Substitutions in an antibody Fv directed at cysteine dioxygenase

The starting design is an antibody Fv that sits against a largely helical, acidic patch near the N terminus of cysteine dioxygenase from Rhabditida. All structures described here are computed, and every effect on binding is a prediction untested by experiment.

Target sequence: MDTLIRKLREIFEDDEIDIDEVRLLLESYSSCKADWKKYAHFDPHKYTRNLVDRGNGKYNLMILCWAPGLGSNIHDHTNSHCFVKVLDGTLRESRFAWPETEDTVPMKQISQTDALTNDVTYMSDELGLHRMENPSHVENAVSLHLYIPPYQDCQIFDQRTGVKQTCTVTFYTKYGRKVDYRGSKEGKLKHVDTSGPSICGSSHHSASG

Starting design: VH: EVKLLESGPGLVAPSESLSITCTISGFSLTRRGVSWIRQPPGKGLEWLGVIGKDGDTYFNSLFKSRLSITRDNSKSQVFLEMDSLQTDDTAMYYCAKVNLLGALSYWGQGTSVTVSS VL: EIVMTQSPKFMSTSIGDRVNITCKATQNIDKYLTWYQQKPGQSPQALIFLAKVQSTGVPARFTGSGSGTDFTLTINNVKSEDLADYFCLQHSSGVSTFGSGTKLEIK

Predicted structure:
């Protein structure tokens, strides 16, 4: 993990980022539980987002923890590159087309793929929308997410209607420590200081990566 | 954006020396290496050598007695020197960026070198 | 030194076919093999890094497999734009080595 972070920071010292080199660096990392265990914090009712590194503001590197059967909303990536590496277990990625009309119609699923431990996937808004989920009823899943650049808000989509809603992303932990959201003044909207729950009311929702 | 551009003499007489300049942009020579490759007309690719981010060089053993690779980090330039050219050294000469894993990720357009009297 | 044996040297195929190109190394190079495509009159471009990782923008019909000493590039559903020369590169150490190349022609 420390070697991976050091090399990521080296890539991001330049103004122009080689996306292939980023992908290859993630592919070259072999998951070792001792490396990431300190960031892996589970909640039985929702997947968690656990910040690992911010890379001088040019990216967010985080670990997501998925108790059995948990999943994200269908969401976009706010014009950011999204890399996902499975660190433990299996994640299911369902991809969807952007809604093409203003009429409310069911969203069209393009594909469904299971990613195994050490697999790397890539998503961007040009490729569409996705949902991630842990398909196991008994085993945890853990994934490493890299967002380039960072974002705080994303759109989530209702699968039946294609209706979108802005969701503020939050962190369960930062650098291995739980985040305290007491004092946030936004009752249903997450503000820019990364504290508090998402805009979906007192939503425990997080934007998936 | 990453770019590499080769500039060479075009024609070289037999037994003379070749000097080619690779001018790079979009990355630093202190962070990534540059390799040299050639391709004789109608033939395959021949890896010639590399200069690494630390300035260390490695050469194809078939050419190492005739090759020199140097750089000027402040000008973003890498230099290929080859001695004692013969007609079978006629080729397209390329420079390419070496990524963190040692692969050639970006290539120049190449410069044609003909060895002829 | 590491020698890369690439086969076939030449292949003529039809649109829609599956094509396999192989590279063998004289020593274990783990996964440090990259595949390149060179279209007529162009510089080589990376297709597949680290034996199996597609470069950005490469069609899904290009896949790579193998490790150690035996590697395969597979082109599924060949298209007319796949007319090119194909090369493997081993880069497991400071010295790199190309395979001899494969010319793919489309009937």
């Amino acid at each position: 993990m420390d070697t991976l972070i050091r090399k990521l920071r080296e890539i991001f010292e330049d103004d122009e980022i080689d996306i292939d080199e980023v992908r290859l660096l993630l592919e070259s990392y072999s998951s070792c539980k001792a490396d990431w265990k300190k960031y892996a914090h589970f909640d039985p009712h929702k997947y968690t987002r656990n910040l690992v590194d911010r890379g001088n503001g040019k990216y967010n590197l985080m670990i997501l923890c998925w108790a059995p059967g948990l999943g994200s909303n269908i969401h976009d990536h706010t014009n950011s590159h999204c890399f996902v590496k499975v660190l433990d277990g299996t994640l299911r990625e369902s991809r969807f087309a952007w809604p093409e009309t203003e009429d409310t119609v069911p969203m069209k699923q393009i594909s469904q793929t299971d990613a195994l431990t050490n697999d790397v996937t890539y998503m961007s808004d040009e490729l569409g929308l996705h949902r991630m989920e842990n398909p196991s009823h008994v085993e945890n899943a853990v994934s490493l997410h890299l967002y380039i650049p960072p974002y705080q808000d994303c759109q989530i989509f209702d699968q039946r209607t294609g209706v979108k809603q802005t969701c503020t992303v939050t962190f369960y932990t930062k650098y291995g420590r739980k985040v305290d959201y007491r004092g946030s003044k936004e009752g249903k909207l997450k503000h820019v200081d990364t504290s508090g729950p998402s805009i979906c009311g007192s939503s425990h929702h997080s934007a998936s990566g | 954006e990453v770019k590499l551009l080769e500039s060479g003499p075009g024609l070289v007489a037999p037994s003379e020396s070749l000097s080619i300049t690779c001018t790079i942009s979009g990355f630093s020579l202190t962070r990534r290496g540059v390799s040299w490759i050639r391709q004789p007309p109608g033939k395959g690719l021949e890896w010639l050598g590399v200069i690494g981010k630390d300035g260390d060089t490695y050469f194809n053993s078939l050419f190492k007695s005739r090759l020199s690779i140097t750089r000027d980090n402040s000008k973003s330039q890498v230099f290929l020197e080859m001695d004692s050219l013969q007609t079978d050294d006629t080729a397209m000469y390329y420079c390419a960026k070496v990524n963190l894993l040692g692969a050639l990720s970006y290539w120049g357009q190449g410069t044609s070198v003909t060895v002829s009297s | 030194e590491i020698v890369m044996t690439q086969s076939p040297k030449f292949m003529s195929t039809s649109i829609g076919d599956r094509v396999n190109i192989t590279c063998k190394a004289t020593q274990n190079i783990d996964k440090y093999l990259t595949w390149y495509q060179q279209k007529p009159g162009q510089s080589p471009q990376a297709l597949i890094f680290l034996a199996k990782v597609q470069s950005t923008g490469v069609p899904a019909r290009f896949t790579g497999s193998g490790s150690g000493t035996d590697f395969t590039l597979t082109i599924n559903n060949v298209k007319s734009e796949d007319l090119a020369d194909y090369f493997c590169l081993q880069h497991s150490s400071g010295v790199s080595t190309f395979g001899s190349g494969t010319k793919l022609e489309i009937k």

Binder residues carry the prefix H: or L: for the heavy or light chain, target residues carry none, and numbering is sequential along each chain. In CDR-H1, H:R31 forms salt bridges with E13 and D14, and H:R32 with E21. CDR-H3 lies across I11, D18, E21, L24 and S28, while CDR-L2 and the adjoining framework cover D20, R23, L24 and E27. Each mutant is made from, and compared with, the best design so far, called the template.

The first mutant carries H:L100R in CDR-H3, where the leucine rests against I11 and E21 and makes a backbone hydrogen bond to E21. It would seem that this leaves predicted affinity far lower, and the template stands. No reliable bound structure emerges, but a long, charged side chain may fit poorly beside I11, despite the acids nearby.

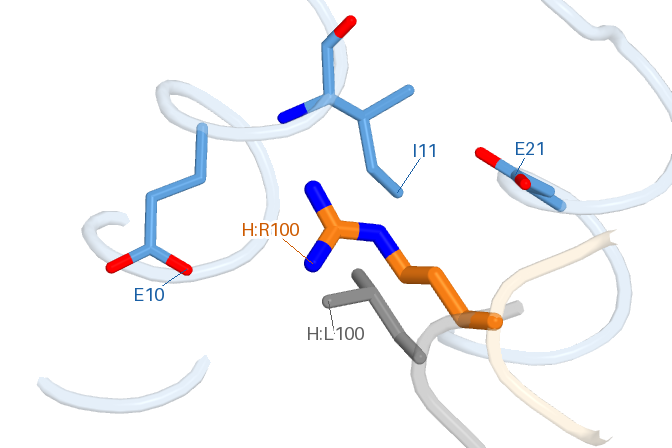
H:L100R, with the old side chain in gray, the new one in orange and target residues E10, I11 and E21 in blue. These views use one predicted model apiece and draw its polar contacts as dashes; the description keeps to bonds found in a majority of the models.

H:N99T and L:Q54E together replace an asparagine lying against E21 and a glutamine that grazes R23. The binder is predicted to be much looser than the template. Its placement on the target is uncertain, and the loss cannot be assigned to either substitution.

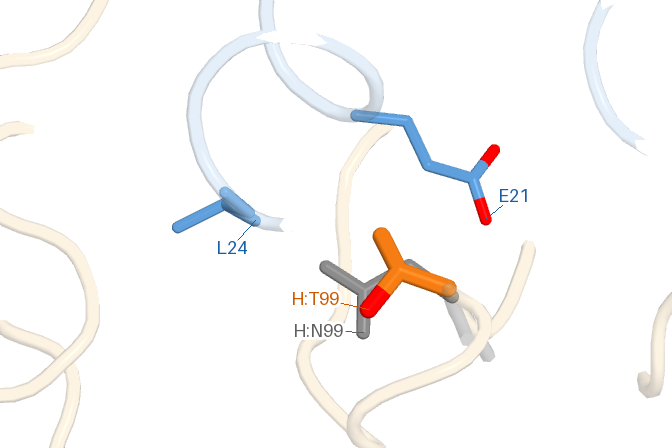
H:N99T with target residues E21 and L24.

L:K31H alters a lysine in marginal contact with E27 and S28, and the accompanying L:T56E alters a threonine hydrogen-bonded to D20 through both backbone and side chain. For this pair the predicted verdict is neutral, and neither is kept. L:H31 makes no lasting contact. L:E56 retains the backbone bond and forms a salt bridge with R23, a gain perhaps offset by repulsion from D20.

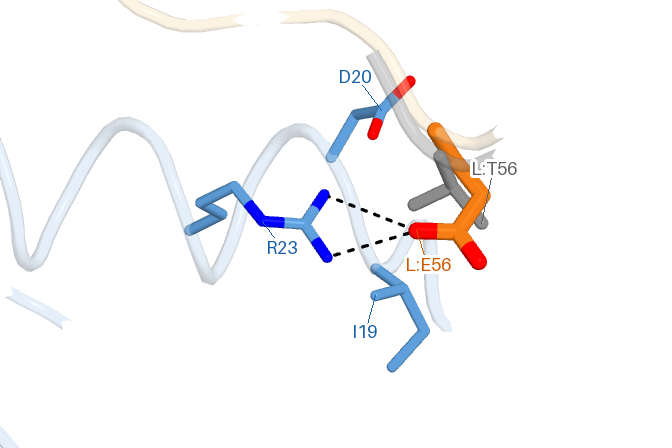
L:T56E with target residues I19, D20 and R23.

The next mutant combines H:F27L, at a ring that brushes D14, with L:F49V, at a framework ring packed against D20 and L24. Modeled affinity appears lower. L:V49 reaches only L24, and although H:L100 gains contact with K7, the links from H:R31 to D14 and from L:S55 to D20 disappear. Thinner packing around D20 is a plausible cause, though H:F27L may contribute.

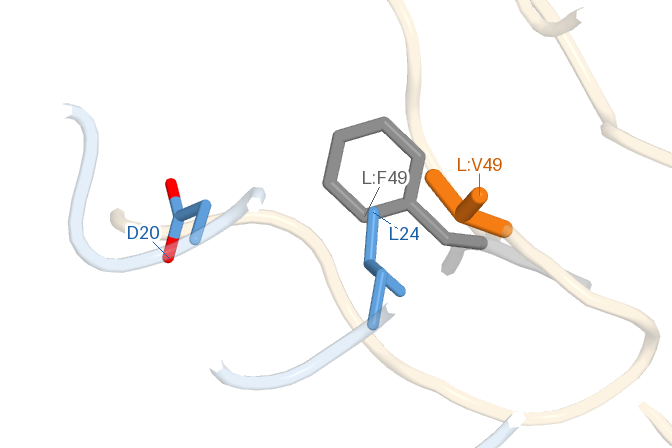
L:F49V with target residues D20 and L24.

H:Y106S shortens a CDR-H3 side chain that leans on D18. Binding is expected to be on par with the template, which keeps its tyrosine. The serine makes no persistent contact, suggesting that this packing adds little.

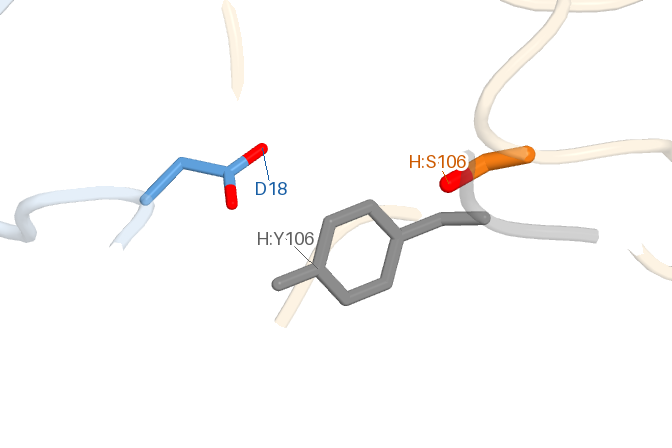
H:Y106S with target residue D18.

L:F49L, made alone, again replaces the ring over D20 and L24. The computed verdict on binding is unfavorable. There is no dependable model of the new contacts, but the valine and leucine results both fit a preference for a broad aromatic face here.

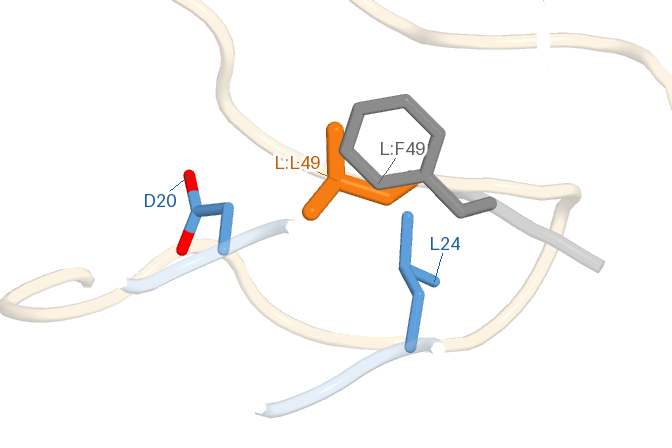
L:F49L with target residues D20 and L24.

H:R32L exchanges the arginine paired with E21 for a nonpolar residue. This seems to leave predicted affinity where it was, and it is not adopted. The leucine only skims E21, H:N99 loses its packing there, and H:L100 loses its I11 contact and backbone bond. Compensation may come from H:R31, which now pairs with E21 and touches E10, and from H:L100 reaching L25.

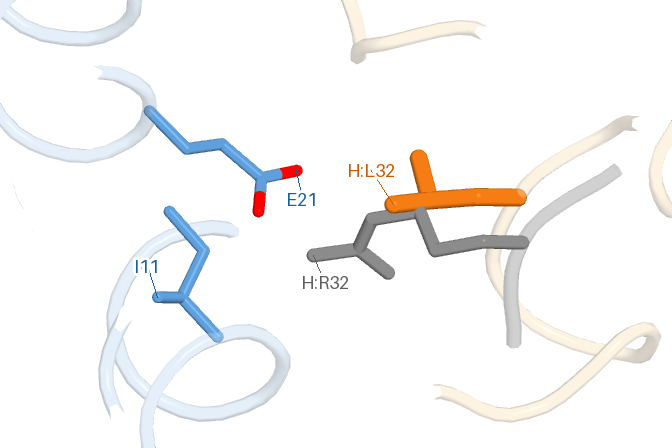
H:R32L with target residues I11 and E21.

H:R31H changes the neighboring arginine, which packs against E13 and forms salt bridges with E13 and D14. The binder is predicted to be tighter and becomes the template. Histidine preserves the E13 packing and hydrogen-bonds to D14, while L:L50 gains contact with S28 and L:V53 loses R23. A compact polar ring may suit this site better than a long, flexible cation.

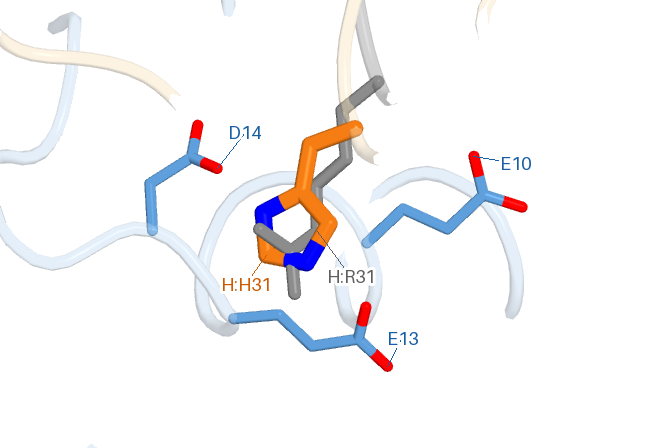
H:R31H with target residues E10, E13 and D14.

On this template, H:N99V replaces the asparagine that lies against E21. The predicted verdict is strongly unfavorable, and the complex cannot be modeled with confidence. Valine and the earlier threonine both lack the amide and branch at the beta carbon, either of which might disturb the shape of CDR-H3.

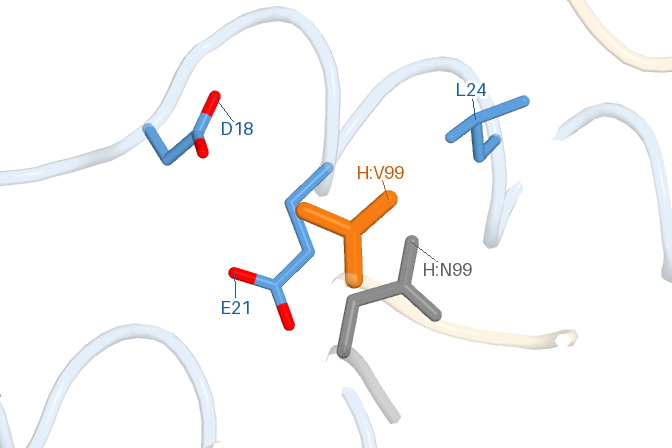
H:N99V with target residues D18, E21 and L24.

H:K53F substitutes a CDR-H2 lysine that, in the template, forms a salt bridge with E10. It would seem to leave computed affinity lower. The phenylalanine finds no stable partner, and contacts from H:R32 to D14, H:L101 to S28 and L:K31 to the E27 backbone lapse. New contacts from H:G26 to E16, and from H:F27 and H:S28 to D14, apparently cannot make up for these and the missing charge pair.

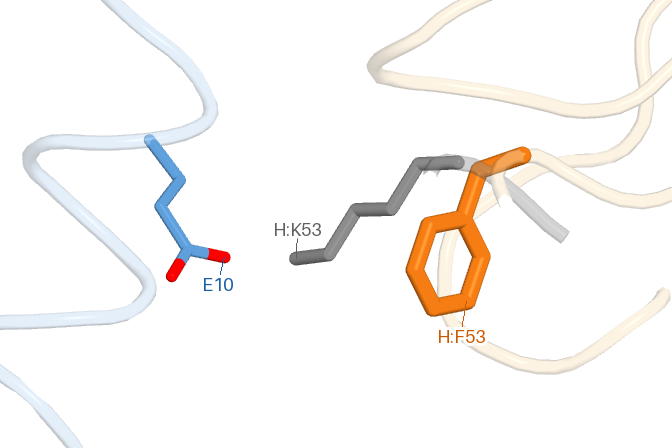
H:K53F with target residue E10.

H:L100I and L:L50E change two leucines, the first now touching K7, I11 and E21 and the second L24 and S28. The binder is expected to be far looser than the template. H:I100 holds only E21 and L:E50 only L24. The salt bridges from H:R32 to D14 and H:K53 to E10 break and H:L101 leaves S28, although H:K97 and H:S105 engage D18 and L:F49 meets D20. A new carboxylate facing an acidic helix is a likely liability, but the shape of isoleucine could also matter.

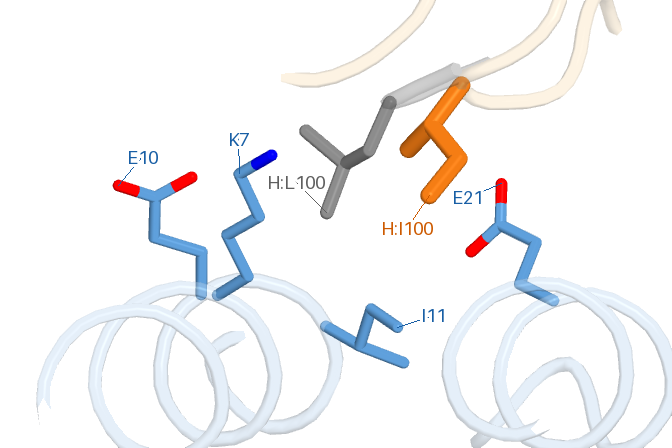
H:L100I with target residues K7, E10, I11 and E21.

H:G52W and H:D56E fall at CDR-H2 positions with no sustained target contact. For this pair the predicted verdict is favorable, and both enter the template. Neither new residue engages the target, and the only gain is a hydrogen bond from H:Y106 to D18. The contacts do not readily explain the result or show which substitution matters.

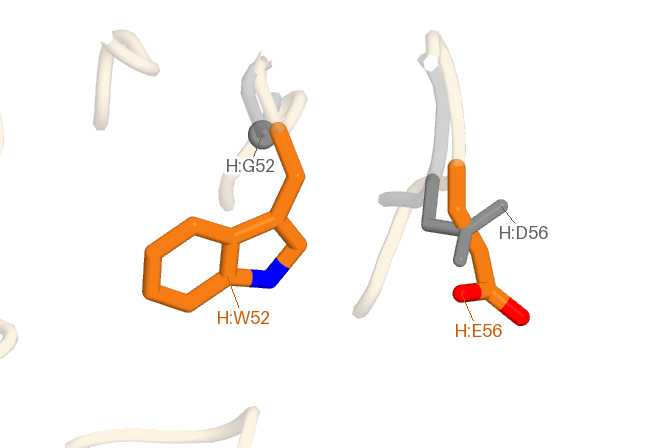
H:G52W and H:D56E, with no target residue near enough to be drawn.

H:L100V shortens the leucine that touches K7, I11 and E21. Modeled affinity appears higher, and the valine is carried forward. It keeps the packing against I11 and E21 and the backbone bond to E21, and adds a backbone bond to K7. Meanwhile L:K31 shifts its hydrogen bond from E27 to S30, and L:L50 leaves L24. The smaller side chain may let the loop settle closer while still covering I11.

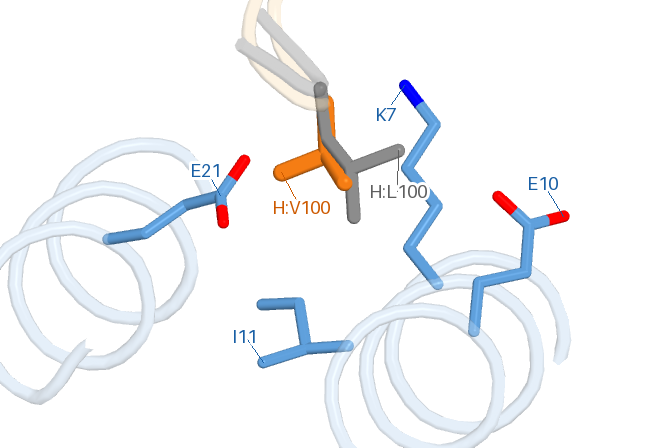
H:L100V with target residues K7, E10, I11 and E21.

H:K53R and L:Q54R replace the lysine paired with E10 and a glutamine that now has a backbone hydrogen bond to R23. Predicted binding is level with the template, which is retained. H:R53 bridges both E10 and E13, whereas L:R54 loses touch with the target, so the effects may cancel or may both be small.

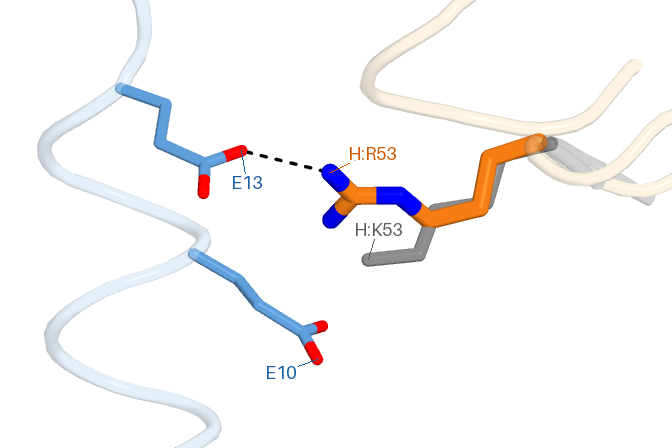
H:K53R with target residues E10 and E13.

H:H31K replaces the histidine contacting E13 and D14, while H:V100L restores leucine at the position contacting K7, I11 and E21. The computed verdict is strongly unfavorable. H:K31 forms a salt bridge with D14 but gives up E13, H:L100 lacks the backbone bond to K7, H:N99 comes away from E21, and L:K31 returns from S30 to E27. Reversing the valine probably accounts for some of the loss, and a long cation at H:31 may add to it.

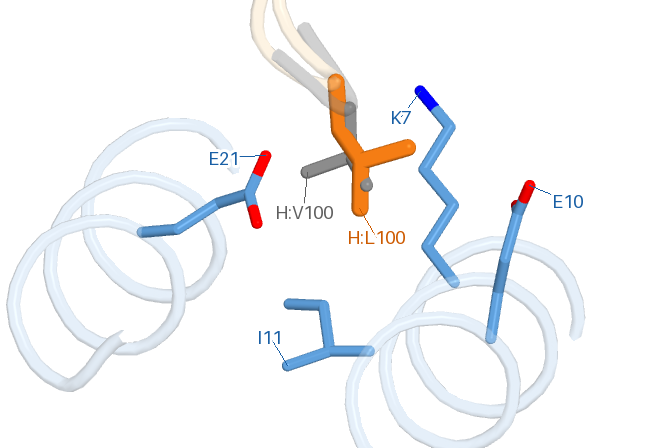
H:V100L with target residues K7, E10, I11 and E21.

H:K53R, at the partner of E10, is also combined with L:S96L, at a CDR-L3 serine without regular target contact. This seems to leave predicted affinity unchanged, and neither is kept. H:R53 again reaches E10 and E13, L:L96 stays unengaged, H:L101 gains L25, and L:K31 bonds to the E27 backbone. Both arginine mutants suggest that the added salt bridge offers little over lysine.

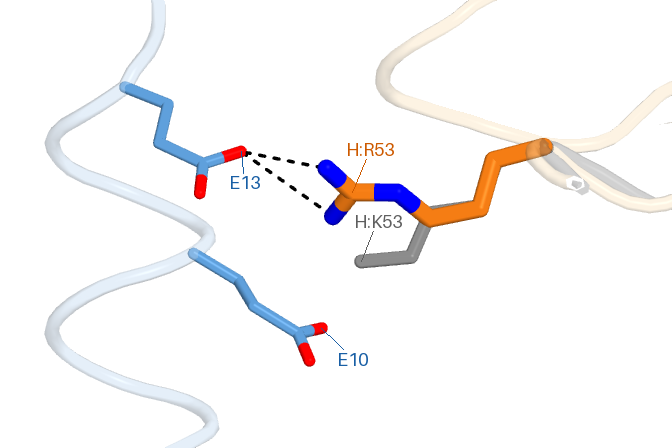
H:K53R, in the mutant that also carries L:S96L, with target residues E10 and E13.

The best design overall carries H:R31H, H:G52W, H:D56E and H:L100V, with the light chain unchanged. It is predicted to bind far better than the starting design, and its interface is modeled with confidence.

Final design: VH: EVKLLESGPGLVAPSESLSITCTISGFSLTHRGVSWIRQPPGKGLEWLGVIWKDGETYFNSLFKSRLSITRDNSKSQVFLEMDSLQTDDTAMYYCAKVNVLGALSYWGQGTSVTVSS VL: EIVMTQSPKFMSTSIGDRVNITCKATQNIDKYLTWYQQKPGQSPQALIFLAKVQSTGVPARFTGSGSGTDFTLTINNVKSEDLADYFCLQHSSGVSTFGSGTKLEIK

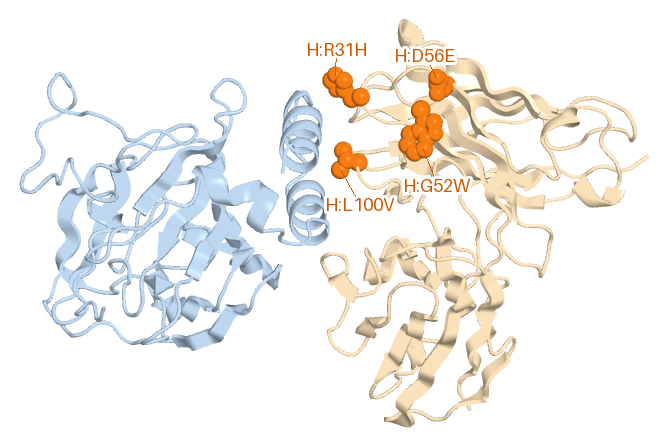
The final complex, with the target in pale blue, the binder in pale orange and the side chains that differ from the start as orange spheres.

Against this target, the predictions favor nonpolar packing on I11 and L24, bordered by polar or basic partners for the surrounding acids. In CDR-H3 this means asparagine at H:99 against E21, a compact valine at H:100 over I11, and H:L101 lying on L24 and S28. From the light chain, an aromatic ring at L:49 is preferred on L24, with L:L50 and L:V53 covering the adjoining helix. At the border, the models favor histidine at H:31 for E13 and D14, and lysine or arginine at H:53 for E10. H:W52 and H:E56 are favored as a pair without a clear structural reason, while H:32, H:106 and L:56 tolerate the replacements tried.

The predictions argue against arginine at H:100, beta-branched residues at H:99, smaller aliphatic residues at L:49, loss of the charge at H:53 and, less certainly, an acid at L:50. Although the patch is acidic, the models reward a close fit more consistently than added positive charge.